Editing a nanobody against the flavoprotein WrbA

The target was the flavoprotein WrbA from Enterobacteriaceae.

Target sequence: MTKVLVLYYSMYGHIETMARAVAEGASKVDGAEVVVKRVPETMPPQLFEKAGGKTQTAPVAIPQELADYDAIIFGTPTRFGNMSGQMRTFLDQTGGLWASGALYGKLASVFSSTGTGGGQEQTITSTWTTLALIKGNMSQVWQLNLMANLQQEDTHANSRSESSSRR

Starting nanobody: QVQLQESGGGLEQPGGSLRLSCATSGVDLDYYWMGWYRQAPGKQRELVATFTHFGGAIYADFVEGRFTISRDNAKNTVYLQMNGLRPEDTAVYYCHAYTYDFVRGTRSEYWGQGTQVTVSS

Here is the predicted structure of the unmutated complex.
């Protein structure tokens, strides 16, 4: 049984919707047990509500539990061609796991969404650079397939301009 | 132990300026949202400006470019430069620190004692 975590940050629900679709697709693989969890919101609750943030029901992950999964699929909105600050801060808290080698050899994949179509592939690439350079090695197995399937869920204005590739 | 000490309030004329200071201890700015809220008599406490824990600042709409939040990491101090003061800016201004502990799953929130800003009409 392969344990798969779909770990995402979403403020407005777009990445949440993609994460559910990713999890549904991953669950079709025989021998896969798929869990969906979210990175905690770091914004003060009053500001989150005022900004129109969406209340979400997925369980909140803690950094230590990443060691319990065989594969992790990371979902993040784009912030100027980069992952969200909330996702980055969460990954910064995994230093103990990286130092002990507890994450060595696990499989990783990344999906993202942009509002204008620009920077989505940059965010995926920069997230990979962060995962690979900061704390150790994770093998990527599902990145290209998931990225291709999930870019169609992107609600950014420029998503249509990239529709010929969807990649 | 987190401690927040505001200073710099006072009485000013319309169009004048004040600089508020919040001296902090026990705060790691990389992990805290740090900023300023205000409360006028009979009103709810409202955001003025805040730093996010991942860099950058958010300002309330009513600031309209008149106020600037800044920090000096060497002094562990956050400032609010208030220019173009108006009578409606009269309020107690509070320093605020907020963080989320990812490991424990808990929130921590701290307020200073407040400093009075009064702008005569």

All structures and outcomes here were computed, and none was checked by experiment.

The first step made Y98V and Y100E in the binder's CDR3 (numbered sequentially along the chain). Y98 had rested against target P44 and P45, and Y100 against target P40. The predicted effect was strongly negative. The variant had no reliable placement, so the starting design remained the reference. Aromatic rings stack well on prolines, and a small valine and a charged glutamate were probably poor substitutes, though their effects could not be separated.

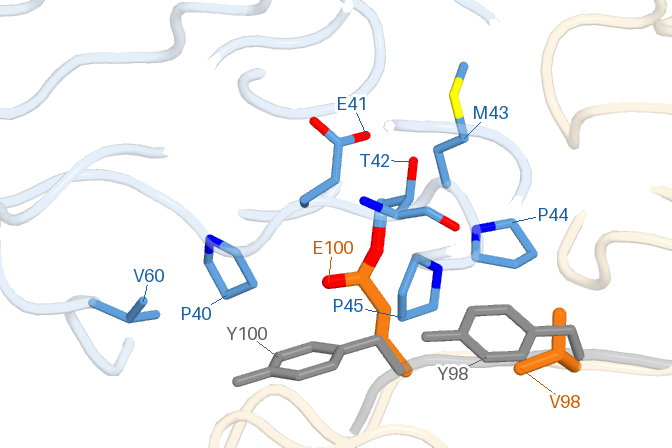
Y98V and Y100E near target P40 to P45, with old side chains in gray, new ones in orange and target residues in blue. These views use one predicted model apiece and draw its polar contacts as dashes; some don't hold up in repeat predictions, and the text doesn't count them.

The second step made Y98L alone, replacing the ring beside target P44 and P45. Again the predicted effect was negative by a wide margin, with no dependable pose. Leucine is hydrophobic, so that property alone seemed insufficient here.

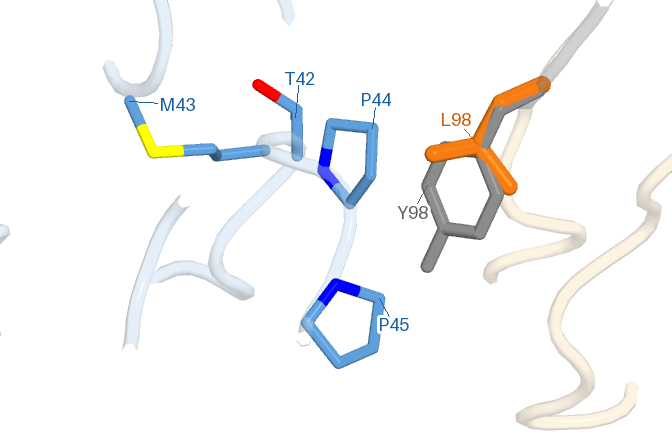
Y98L, overlaid on the reference pose, beside target T42 to P45.

Next came D30S in CDR1 and F102Y in CDR3. D30 had no stable contact, whereas F102 lay among target P40, T42, P63, T89, F90 and Q93. The predicted effect was positive, and both edits entered the reference. Y102 kept those neighbors except T42. Binder H53 also lost its packing on target T42, while binder R107 gained a hydrogen bond to the target's E41 backbone. Tyrosine may have suited this partly polar site, but removing the charge at position 30 could also have helped.

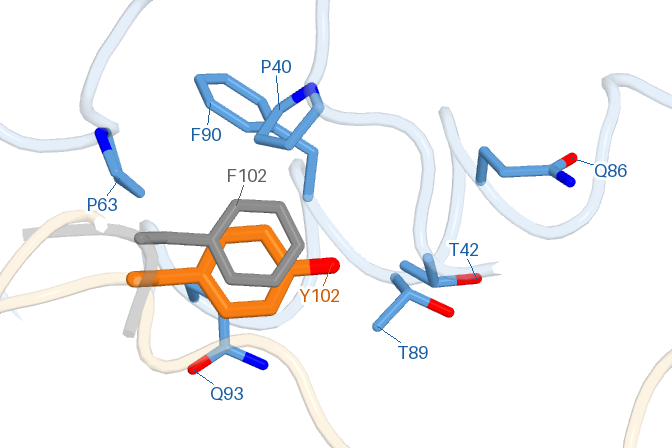
F102Y among target P40, T42, P63, T89, F90 and Q93.

The fourth step combined F54G and A57I in CDR2. F54 had covered G85 and Q86 on a target helix, and A57 had no regular partner. This pair had a negative predicted effect and was dropped. Neither new residue held a contact, and the binder shifted: its R107 reached target P45 but lost the bond to E41, its Y31 left target T89, and its W33 lost a hydrogen bond to target T42. The phenyl ring may have helped to steady the pose.

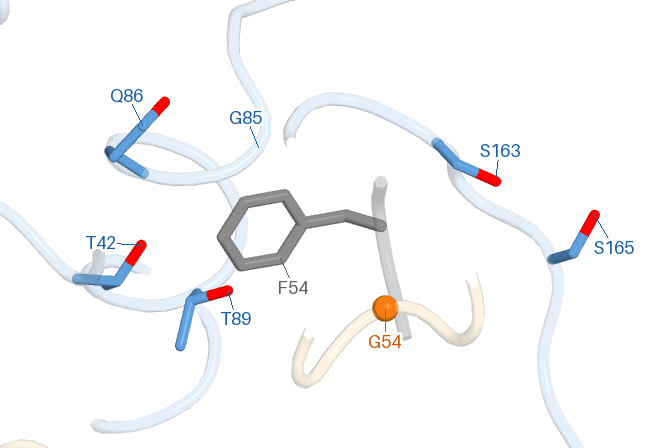
F54G near target T42, G85, Q86 and T89.

Y98W and Y102H followed. In the reference, Y98 touched target M43, P44 and P45, and Y102 touched target P40, P63, T89, F90 and Q93. The predicted effect was sharply negative, and the complex could not be modelled with confidence. Although both replacements were aromatic, tryptophan may have been too bulky, or histidine too small and polar.

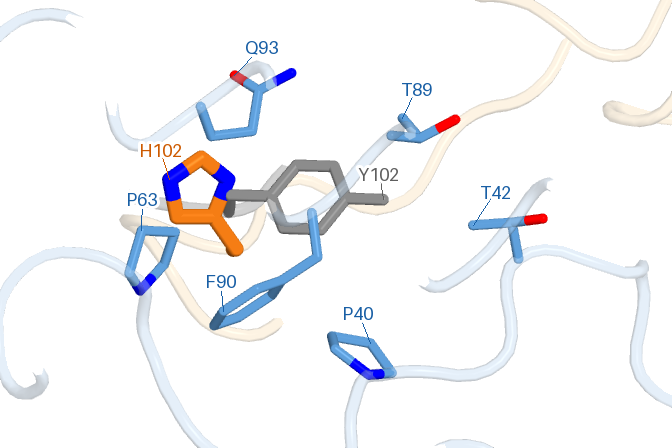
Y102H, overlaid on the reference pose, among target P40, P63, T89, F90 and Q93.

The sixth step paired Y31I in CDR1 with Y100F. These tyrosines had leaned on target T89 and P40, respectively. A large negative predicted effect resulted, without a trustworthy pose. Losing either the ring at 31 or the hydroxyl at 100 could have been responsible.

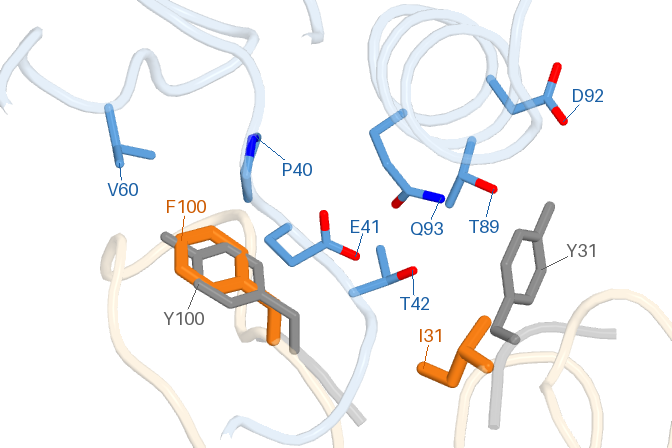
Y31I and Y100F near target P40, E41, T89 and Q93.

The seventh step made T50S in CDR2 together with Y98F. T50 had only grazed target L47, while Y98 lay along target M43 to P45. The predicted effect was strongly negative, and the binder's placement became uncertain. Since T50 made so little contact, the missing hydroxyl at 98 was the likelier cause, although T50S could have disturbed the nanobody itself.

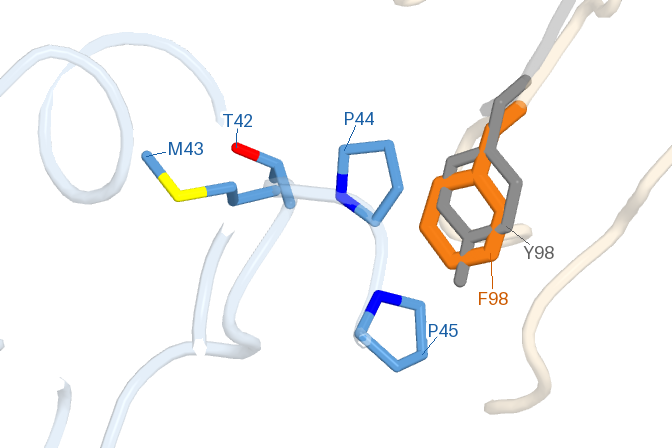
Y98F beside target T42, M43, P44 and P45.

Y100F was then combined with I58L in CDR2. Y100 had sat on target P40, and I58 had just brushed target L47. Here too the predicted effect was large and negative, with no convincing pose. The same result with two different partner edits suggested that the Y100 hydroxyl mattered, though its packing contact did not explain why.

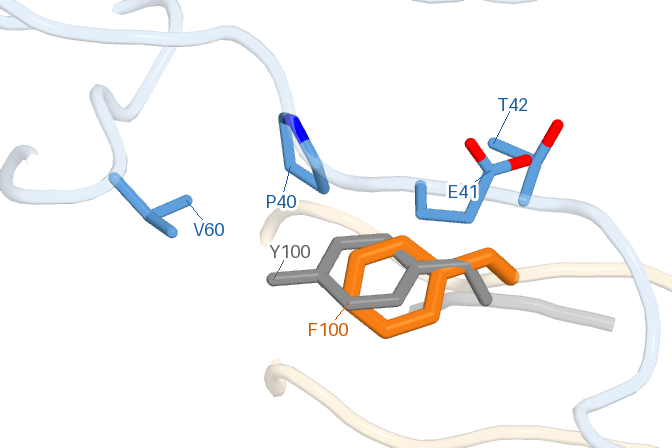
Y100F near target P40, E41, T42 and V60.

The ninth step made the single CDR3 edit R107Y, where arginine had hydrogen-bonded to the backbone of target E41. Its predicted effect was positive, and the variant became the reference. Y107 preserved the backbone bond and also packed against E41. The likely advantage was that tyrosine offered this target loop both a hydrogen-bonding group and a broad face, with less flexibility than arginine.

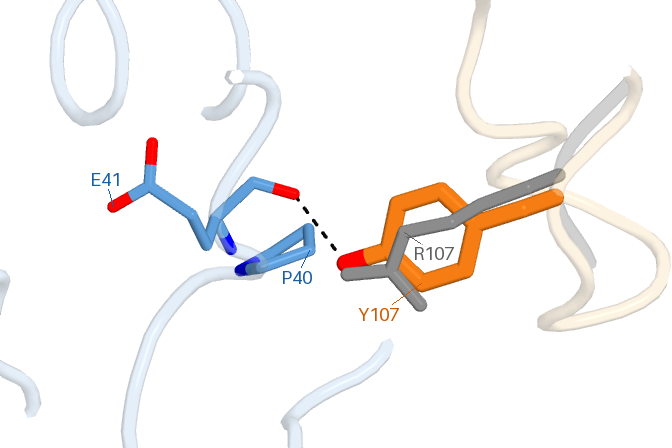
R107Y beside target P40 and E41.

T106E and E109N next changed two CDR3 residues that had no lasting contact with the target. The predicted effect was negative, leaving the reference unchanged. Neither replacement engaged the target, so the contacts offered no explanation.

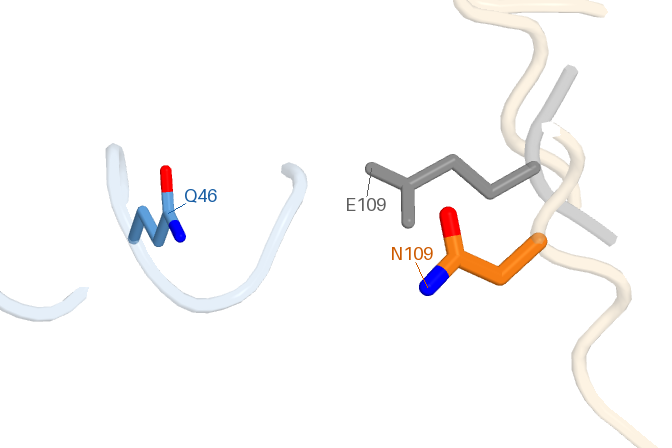
E109N shown with target Q46.

The eleventh step joined I58Y to E109N, at positions that did not consistently touch the target in the reference. The predicted effect came out negative. Y58 nevertheless packed against target L47, and binder D61 formed a salt bridge with target K50, so added contacts did not guarantee improvement. E109N, shared with the previous step, may have carried a cost, but it was never tested alone.

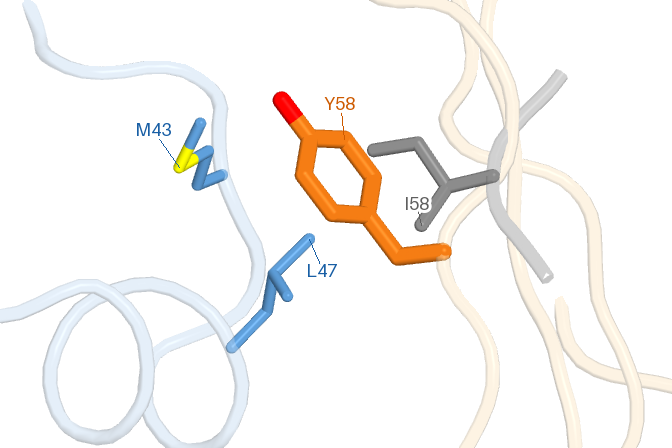
I58Y near target M43 and L47.

The twelfth step introduced Y102P and Y107H. Y102 had occupied the site around target P40, P63 and F90, and Y107 had held target E41. The predicted effect was heavily negative, and no credible complex emerged. Proline removed a broad aromatic contact and may have bent CDR3, while the shorter histidine may not have reached the E41 backbone.

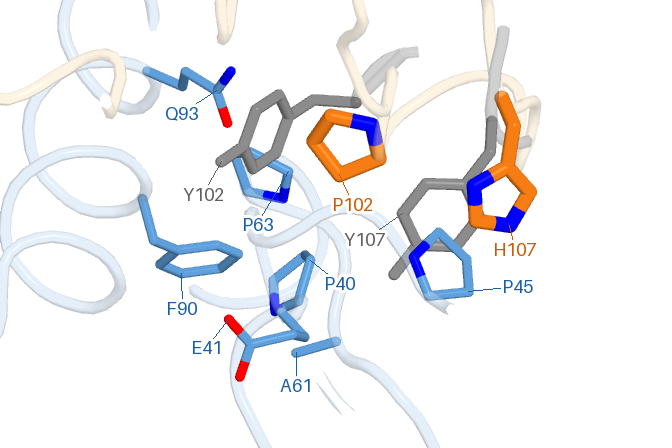
Y102P and Y107H near target P40, E41, P63, F90 and Q93.

F54N was then tried alone, replacing the ring over target G85 and Q86. This edit had a negative predicted effect. Asparagine found no stable partner, like glycine before it. A glycine in a helix leaves a shallow patch of exposed backbone, and the one at target G85 probably favored a large, flat side chain.

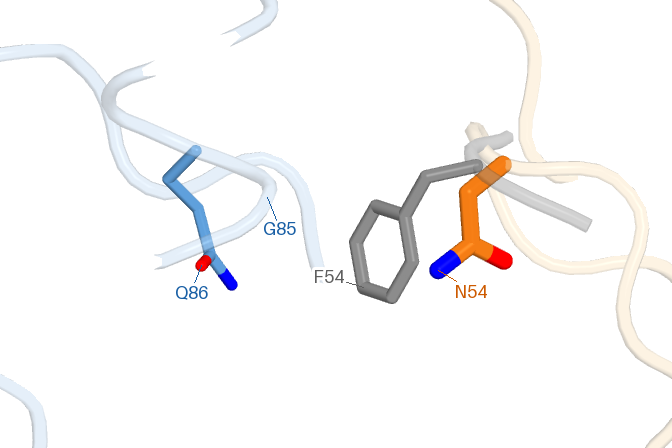
F54N beside target G85 and Q86.

The fourteenth step combined W33L in CDR1 with Y102Q. W33 had hydrogen-bonded to the backbone and side chain of target T42 and packed against target T42, M43, P44 and L47. Y102 had spanned target P40, P63, T89, F90 and Q93. The predicted effect was strongly negative, with the pose left unresolved. Leucine's side chain cannot form hydrogen bonds and glutamine has no ring, so either edit might have been enough.

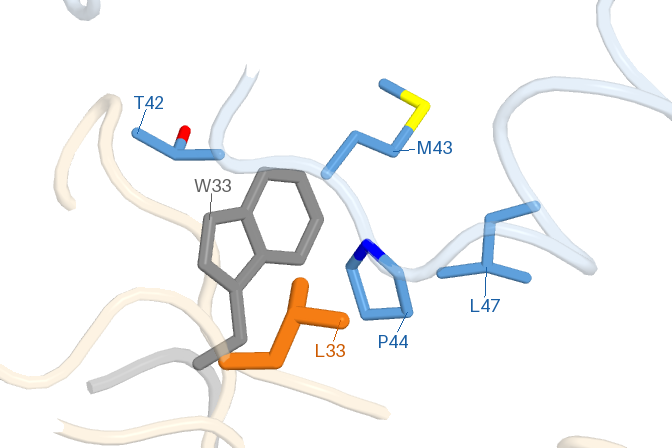
W33L, overlaid on the reference pose, beside target T42, M43, P44 and L47.

The fifteenth step made L29F in CDR1 and H53P in CDR2. L29 had no persistent contact, whereas H53 packed against and hydrogen-bonded to target T42 and T89 in this reference. The predicted effect was positive, and both edits were kept. Neither new residue steadily touched the target, so the contacts did not account for the gain. Proline may have stiffened CDR2, or phenylalanine may have improved the packing beneath CDR1.

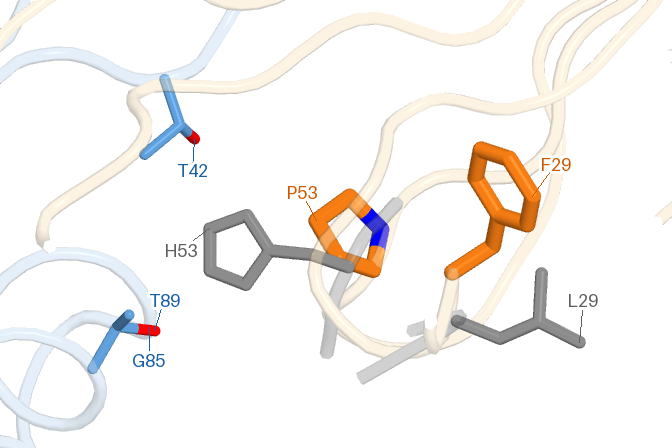
L29F and H53P shown with target T42, G85 and T89.

That variant was the best overall, carrying L29F, D30S, H53P, F102Y and R107Y. Relative to the start, their combined predicted effect was strongly positive, although confidence in the modelled interface was moderate.

Final nanobody: QVQLQESGGGLEQPGGSLRLSCATSGVDFSYYWMGWYRQAPGKQRELVATFTPFGGAIYADFVEGRFTISRDNAKNTVYLQMNGLRPEDTAVYYCHAYTYDYVRGTYSEYWGQGTQVTVSS

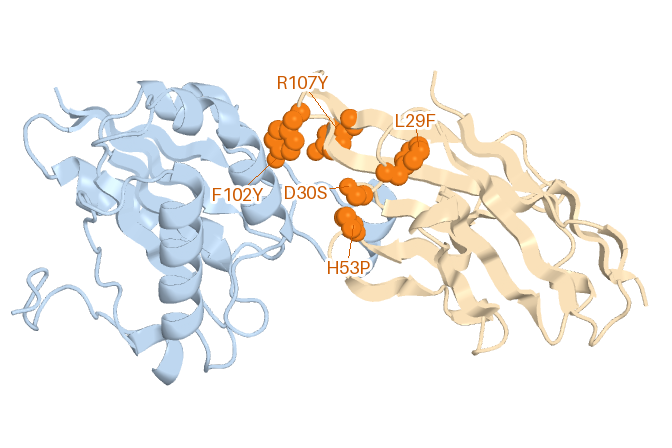
The final complex, with the target in pale blue, the binder in pale orange and side chains that differ from the start as orange spheres.

The predictions favored a binder that laid aromatic side chains along the target's proline-rich P40 to P45 stretch and its helical surface from G85 to Q93. W33 supplied packing and hydrogen bonds around target T42, while Y98 and Y100 covered the prolines and appeared to need their hydroxyls as well as their rings. Position 102 seemed to want phenylalanine or tyrosine between target P40, P63 and the helix. Tyrosine outperformed arginine at 107 against target E41, and F54 and Y31 met the helix at target G85 and Q86, and at T89, respectively. The binder's framework L47 added a hydrophobic contact with the target's own L47.

The predictions argued against shrinking these rings or trading them for aliphatic or polar side chains, most directly at 54 and 98, where single edits were tested. They also gave reason to leave binder E109 alone and not to judge a design by contacts only: one variant gained a salt bridge and fared worse, while another gave up the hydrogen bonds of H53 and improved.